Student: The target is a bacterial ABC-three component systems C-terminal domain-containing protein.

Target sequence: MSNFDNTIGQNGKNNTQTNNITNNYNPTNNGSFSSLLGSDIVFDHNALKEIIILVHKKIGENNHSLEIDRSSIDIDKKNTINNHSKSYFTNVVEKDFYPCFSQLENFIRLKENKELQEKLESIIKDLNRRILAFQEDNIETKFEKILLDISQNIISKNYTLMKSKERQILLLLYYFYTNCLIGKKK

Starting minibinder: SPVEALRRLAPKGEGLSEEEFRELVEAVRALRDRLGISDQTIAQFSKSRERFLLFFQPLFAQFLASQ

Predicted starting complex, target first:
């Protein structure tokens, strides 16, 4: 994770902004910490696009020696295997990120986003390799801390652009985790 | 029809019976291409009613509004 090269080349070839109305589905429960974190827990497709492009640039050329293992396990079992706090998962991940996952999946599956899908595959492979290597030497580290550290590493690569996007980075990382694309499956 | 099942069952939320929940999941599976989600995602998030509703409720509202 500390080996990300800092290459900044954001966007601008086509300045067509598609500001599709972001569906802002407020949960019926107001237990979210969104106001404390300085932004609503809302899917933001422009921020996610910028994150994907930045991270893909920072990992550079990908090596396709391994396919993504798409097998899945029960998330409660996965949380135990990866030493993820059950309380953090219930009170942060389920409350703040789960309501955004279907919009994220819908966005990345759009036909015009095929290029983003390819970037995501490269990102998943690189992140999972690094996460699994880290976990081999750091069995006791809570998985939520690993993801927070990754998010801080991404932000540090372009602080000006990314400083307000931590929650969207975590949304993407937890989307990968809950779909069993990163972390141990045993 | 799967759209009518979705319209009837989604508003019930946590009030769904076990049979109604299974019917809702099957309606979602039938509509998966129109909802823009994969079979793997449906399988992963249907293991728990609470997690399913957290995942899918915003998508249901968006989809039904567009019908």
């Amino acid at each position: 994770m500390s080996n990300f090269d800092n290459t900044i080349g954001q966007n601008g070839k086509n300045n067509t902004q598609t500001n599709n109305i972001t569906n802002n589905y407020n949960p019926t429960n107001n237990g979210s910490f969104s106001s404390l974190l300085g932004s609503d827990i809302v899917f933001d497709h422009n921020a996610l696009k910028e994150i994907i492009i930045l991270v893909h640039k920072k990992i550079g050329e990908n090596n396709h020696s391994l396919e993504i293992d798409r097998s899945s396990i029960d998330i409660d079992k996965k949380n135990t295997i990866n030493n993820h706090s059950k309380s953090y998962f219930t009170n942060v991940v389920e409350k703040d990120f789960y309501p955004c996952f279907s919009q994220l999946e819908n966005f990345i599956r759009l036909k015009e986003n095929k290029e983003l899908q390819e970037k995501l595959e490269s990102i998943i492979k690189d992140l999972n390799r690094r996460i699994l290597a880290f976990q081999e030497d750091n069995i006791e580290t809570k998985f939520e801390k690993i993801l927070l550290d990754i998010s801080q590493n991404i932000i540090s690569k372009n602080y000006t652009l990314m400083k307000s996007k931590e929650r969207q980075i975590l949304l993407l990382l937890y989307y990968f985790y809950t779909n069993c694309l990163i972390g141990k499956k045993k | 029809s799967p759209v009518e099942a979705l319209r009837r069952l989604a508003p019930k939320g946590e009030g769904l019976s076990e049979e109604e929940f299974r019917e809702l999941v099957e309606a979602v599976r039938a509509l998966r291409d129109r909802l823009g989600i994969s079979d793997q995602t449906i399988a992963q998030f249907s293991k728990s009613r609470e997690r399913f509703l957290l995942f899918f409720q915003p998508l249901f509202a968006q989809f039904l509004a567009s019908q």

Tutor: All the structures and binding effects we discuss are computed, and none is measured.

Student: The first round is Ile37Val, in a binder loop where isoleucine rests against the target's Glu105. What happens?

Tutor: Computed binding goes down sharply, and no reliable bound arrangement emerges. Valine is just one carbon smaller, and the contacts don't explain so large a loss.

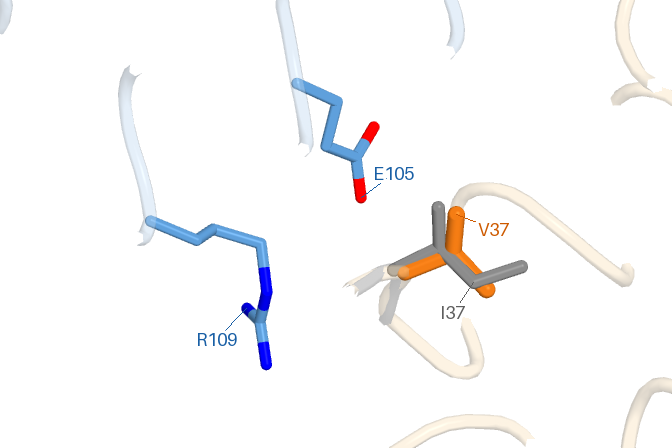
Ile37Val near the target's Glu105 and Arg109, with the old side chain gray, the new one orange and target residues blue. The close-ups each come from a single predicted structure, whose polar contacts are dashed; the text follows the consensus of the predictions, so the two can differ.

Student: What about Phe55Ala in the binder's fourth helix? The ring lies against the target's Phe101 and Ser102, and the backbone hydrogen-bonds to Ser102.

Tutor: The predicted effect is positive, making this the current lead. Alanine keeps the backbone bond, and the binder's neighboring Phe56 now touches Ser102. Removing the bulky ring may let the helix settle more comfortably.

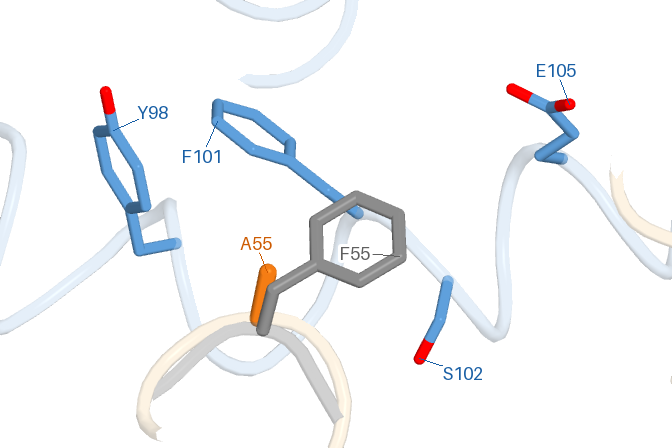
Phe55Ala beside the target's Tyr98, Phe101 and Ser102.

Student: Next is Arg51Gln/Ala55Glu/Leu59Val, all on that helix. Arg51 touches the target's Ile75 and Tyr98 and forms salt bridges with Asp76 and Glu94. Ala55 and Leu59 both meet the target's Ser102.

Tutor: This is expected to be a much weaker binder, with no dependable placement. Glutamine cannot form salt bridges, and glutamate adds negative charge near an acidic surface. Either could hurt, as could shortening Leu59.

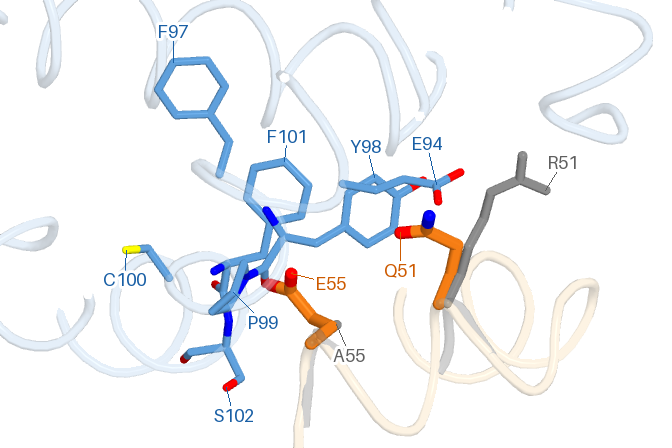
Arg51Gln and Ala55Glu near the target's Glu94, Tyr98 and Ser102.

Student: And Leu35Phe/Thr41Val? Leu35, ending the binder's second helix, bonds through its backbone to the target's Asn106. Thr41, in the third helix, hydrogen-bonds to the target's Glu105 and Asn179.

Tutor: The predicted effect is strongly negative, and the complex becomes uncertain. Valine resembles threonine but lacks its hydroxyl, which could leave those polar partners unsatisfied. The larger phenylalanine might also be responsible.

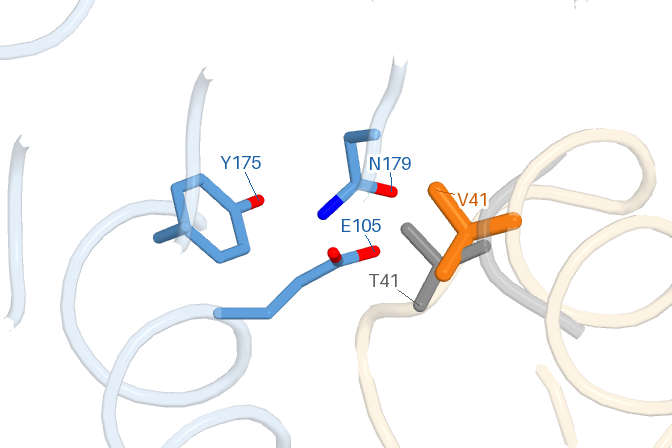
Thr41Val near the target's Glu105, Tyr175 and Asn179.

Student: How does Leu53Val fare? That leucine, in the binder's fourth helix, has no lasting contact with the target.

Tutor: Computed binding falls steeply, with no convincing docked structure. Interface contacts can't explain it. Valine favors helices less than leucine does, so the binder's own fold may suffer.

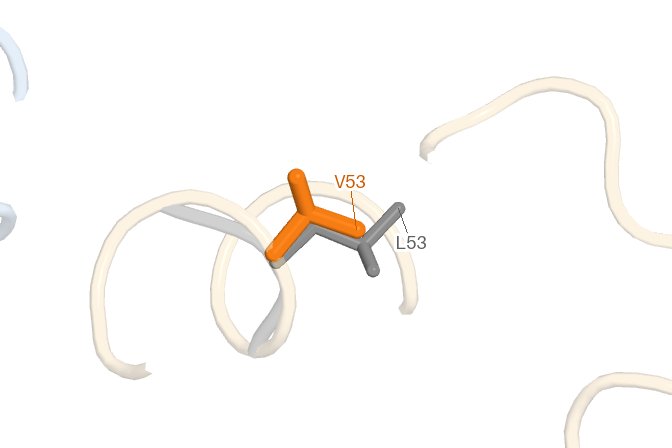
Leu53Val, with no target residue close enough to be drawn.

Student: Then comes Gly36Thr/Thr41His. The binder's loop glycine makes a backbone hydrogen bond to the target's Arg109, while Thr41 bonds to Glu105 and Asn179.

Tutor: The variant is predicted to bind far more weakly, and its position is unresolved. Threonine may restrict a turn that glycine makes easily, or histidine may crowd the space beside Glu105.

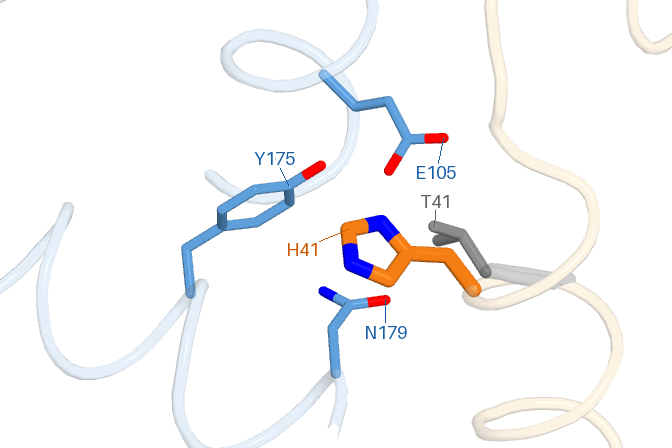
Thr41His beside the target's Glu105, Tyr175 and Asn179.

Student: What does Leu59Val do alone, where the binder's leucine leans on the target's Ser102?

Tutor: Computed binding goes down. Valine still touches Ser102, but the binder's Gly36 loses its bond to Arg109, and Ile37 loses contact with Glu105. The shorter, branched side chain may subtly change how the binder sits.

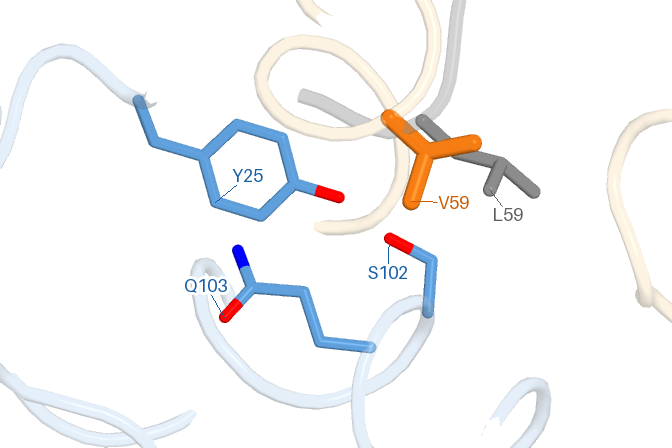
Leu59Val near the target's Tyr25, Ser102 and Gln103.

Student: Now Ile37Val/Lys47Arg. Ile37 contacts the target's Glu105, and Lys47, in the binder's third helix, only grazes the target's loop at Ser72, Ile73 and Asp74.

Tutor: The pair is predicted to bind more tightly and becomes the current lead. Val37 keeps the Glu105 contact, while Arg47 hydrogen-bonds to Ser72 and lies along Ile73. Arginine's reach and broad hydrogen-bonding tip plausibly help. Ile37Val fared badly alone, but that was with Phe55 present, so credit remains uncertain.

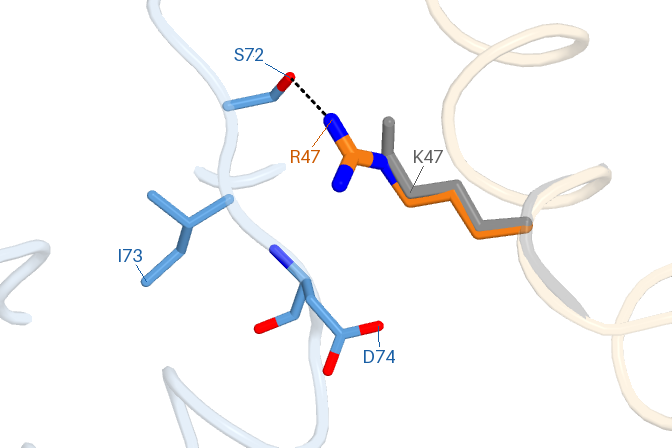
Lys47Arg against the target's Ser72, Ile73 and Asp74.

Student: What about Thr41Ser? The binder's threonine sits against the target's Glu105 and hydrogen-bonds to it and to Asn179.

Tutor: Computed binding goes up, and this is now the current lead. Serine keeps the Glu105 bond, although the Asn179 bond disappears, as does one from the binder's Gln40 to the backbone of the target's Arg70. The contacts don't explain the gain, but a small hydroxyl side chain may fit best here. That would agree with the valine and histidine rounds, though both included other swaps.

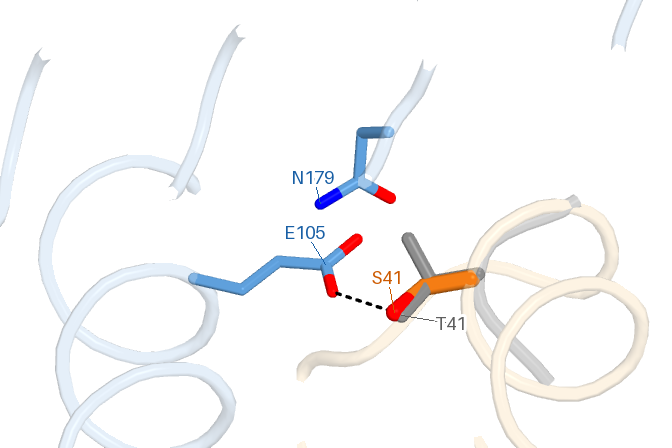
Thr41Ser beside the target's Glu105 and Asn179.

Student: Next is Gly15Arg/Ser38Tyr, both in binder loops. Gly15 makes no regular target contact, and Ser38 bonds to the target's Glu105 through both backbone and side chain.

Tutor: Computed binding is essentially unchanged, so the current lead stays. Arg15 finds no partner. Tyr38 keeps the backbone bond and touches the target's Phe4, Glu105 and Arg109. The binder shifts, and its Arg32, Asp33 and Val37 engage Arg109. Meanwhile its Gly36, Arg47 and Gln62 lose contacts with Arg109, Asp74 and Gln103, respectively. Gains and losses may cancel.

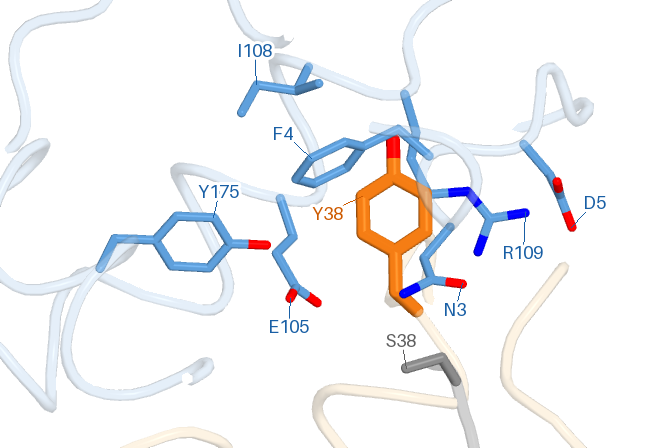
Ser38Tyr among the target's Phe4, Glu105, Ile108 and Arg109.

Student: And Phe45Ile, in the binder's third helix? The ring nestles among the target's Tyr98, Phe101, Thr178 and Asn179.

Tutor: Expect a far weaker binder, for which no trustworthy complex is predicted. Isoleucine is hydrophobic too, but probably cannot reproduce a flat ring's fit against the target's aromatic side chains.

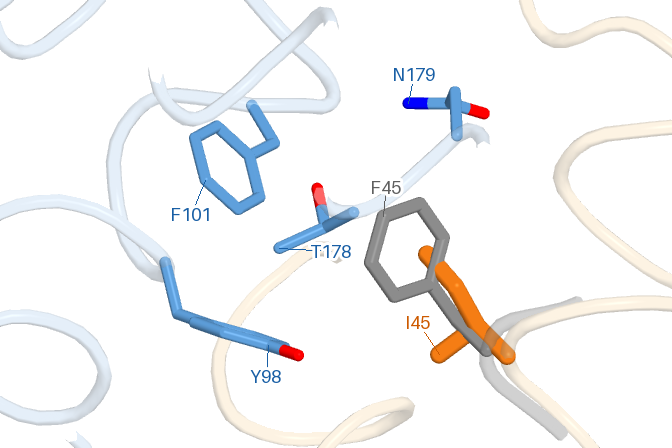
Phe45Ile near the target's Tyr98, Phe101, Thr178 and Asn179.

Student: What happens with Ser38Thr/Phe45Tyr/Arg51Lys? In the binder, Ser38 bonds to Glu105, Phe45 occupies that aromatic patch, and Arg51 pairs with Asp76 and Glu94.

Tutor: The predicted effect is negative. Thr38 keeps the Glu105 bonds and adds contact with Arg109, while Lys51 preserves the salt bridges. Tyr45 hydrogen-bonds to Asn179 and still touches Phe101, but loses Tyr98 and Thr178. That poorer packing is a plausible cause, though this round cannot separate the swaps.

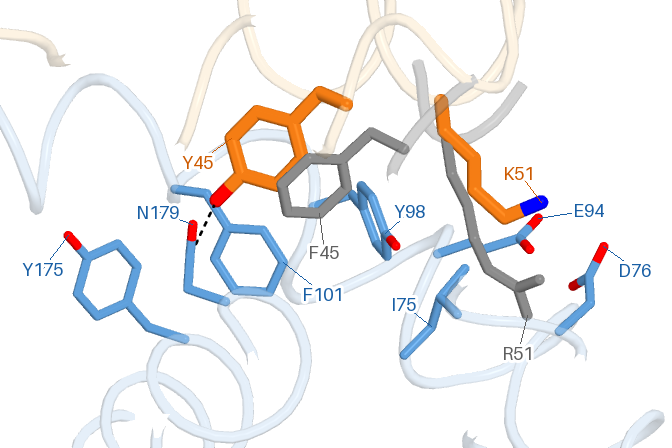
Arg51Lys and Phe45Tyr near the target's Asp76, Glu94, Tyr98, Phe101 and Asn179.

Student: Now Gly15Arg/Ser38Tyr/Arg49Lys. Ser38 bonds to the target's Glu105, while neither Gly15 nor Arg49, in the binder's fourth helix, stays in touch with the target.

Tutor: This combination is expected to be a stronger binder and takes over as the current lead. Tyr38 keeps the backbone bond and lies against the target's Glu105, Ile108 and Arg109. As the binder shifts, its Arg32 backbone bonds to Arg109, Asp33 forms a salt bridge there, and Gly36 switches from Arg109 to Asn106. Its Phe56 and Gln62 let go of Ser102 and Gln103.

Only Arg49Lys distinguishes this from the earlier Gly15Arg/Ser38Tyr variant. Since Lys49, like Arg15, makes no lasting target contact, its effect is presumably indirect.

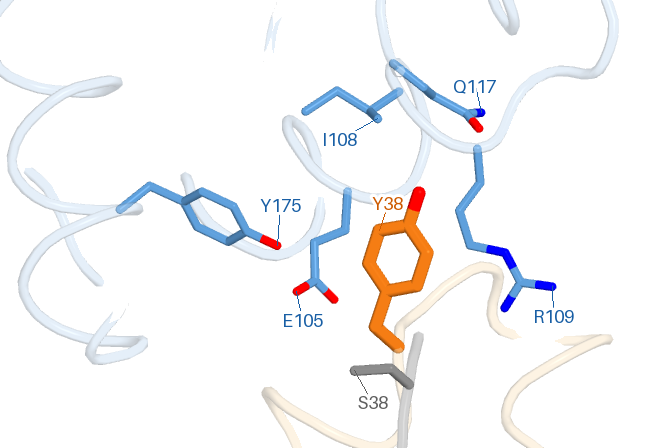
Ser38Tyr beside the target's Glu105, Ile108 and Arg109.

Student: What about Tyr38Lys? The binder's tyrosine covers the target's Glu105, Ile108 and Arg109, with its backbone bonded to Glu105.

Tutor: Computed binding drops a long way, leaving no credible bound structure. Lysine could in principle pair with Glu105, but it removes the ring and puts positive charge near Arg109. Repulsion might explain why uncharged serine and tyrosine both do better.

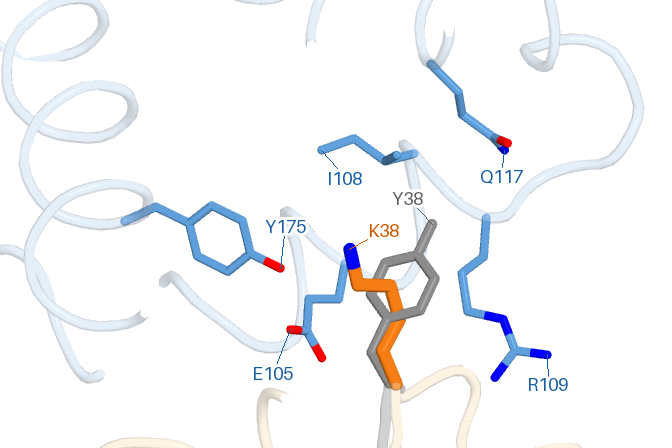
Tyr38Lys near the target's Glu105, Ile108 and Arg109.

Student: How about Phe45Tyr by itself? The binder's phenylalanine still contacts the target's Tyr98, Phe101, Thr178 and Asn179.

Tutor: It is predicted to bind more weakly. Tyrosine gains a hydrogen bond to Asn179 but again loses Thr178. The binder moves, its Phe56 regains Ser102, and Gly36 loses a bond to Asn106. Accommodating the hydroxyl seems to cost more than its new bond provides.

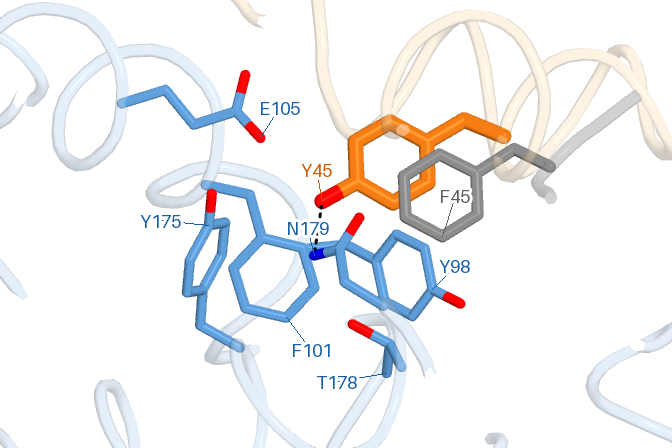
Phe45Tyr among the target's Tyr98, Phe101, Thr178 and Asn179.

Student: And Gly36Asn? This glycine in the binder's loop uses its backbone to bond with both the backbone and side chain of the target's Asn106.

Tutor: The predicted effect is large and negative. Asparagine touches Asn106 and bonds to its backbone through the new side chain, but glycine's backbone bonds are gone. The binder shifts, and its Arg32 releases Arg109. Having no side chain probably lets this loop approach closely.

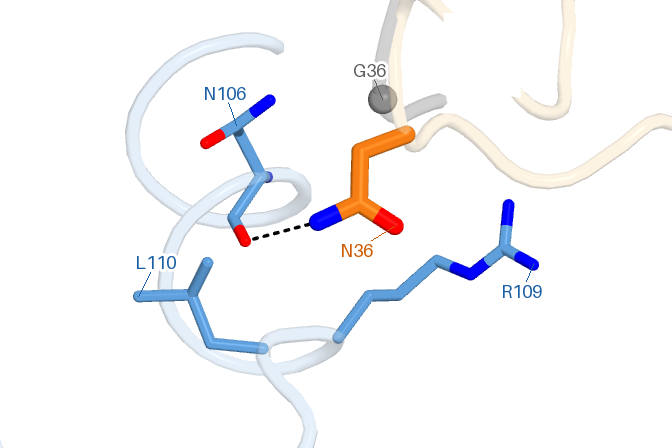
Gly36Asn beside the target's Asn106, Arg109 and Leu110.

Student: What does Val37Ala/Gln57Trp/Leu59Thr do? Val37's backbone bonds to the target's Arg109. On the binder's fourth helix, Gln57 has no regular target partner and Leu59 touches Ser102.

Tutor: Computed binding goes down heavily, and the binder has no well-defined placement. Threonine is short and branched, like the valine that fared worse at 59, but lost bulk at 37 or the large tryptophan could also contribute.

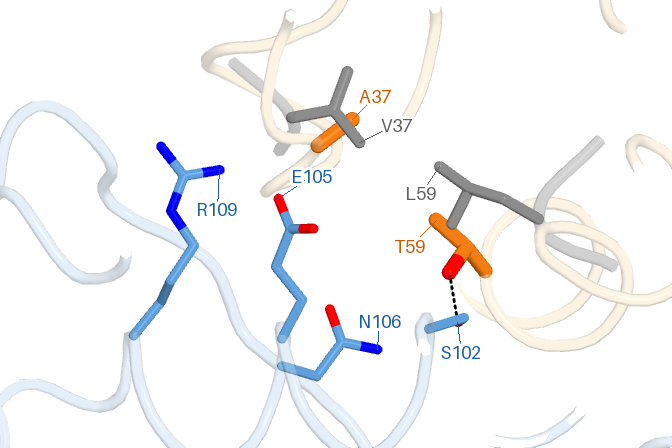
Val37Ala and Leu59Thr near the target's Ser102, Glu105, Asn106 and Arg109.

Student: Which design comes out best overall?

Tutor: The one carrying Gly15Arg/Ile37Val/Ser38Tyr/Thr41Ser/Lys47Arg/Arg49Lys/Phe55Ala. It is predicted to bind far more tightly than the starting design, with a confidently modelled interface.

Final sequence: SPVEALRRLAPKGERLSEEEFRELVEAVRALRDRLGVYDQSIAQFSRSKERFLLAFQPLFAQFLASQ

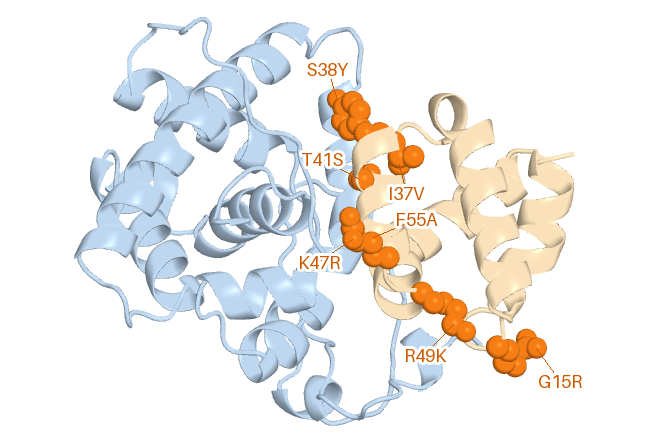
The final complex, with the target pale blue, the binder pale orange and side chains that differ from the start shown as orange spheres.

Student: So what does this target want from a binder?

Tutor: The predictions favor phenylalanine at binder position 45, against the target's Tyr98 and Phe101. Nearby, a positive side chain at 51 pairs with Asp76 and Glu94, while the binder's Gln44 and Arg47 hold the target's loop around Ser72. Gln44 was never varied, and Arg47 never tested alone.

Around the target's Glu105, Asn106 and Arg109, they favor backbone hydrogen bonds from the binder, glycine at 36 and a small hydroxyl at 41. Tyr38 and the Asp33 salt bridge belong to the best arrangement, although tyrosine arrives with other swaps. Facing the target's Ser102, alanine suits binder position 55 and leucine suits 59.

They disfavor isoleucine or tyrosine at 45, lysine at 38, asparagine at 36 and valine at 53 or 59. An added side-chain hydrogen bond can cost predicted affinity when it disturbs the surrounding fit, and even residues away from the target can matter.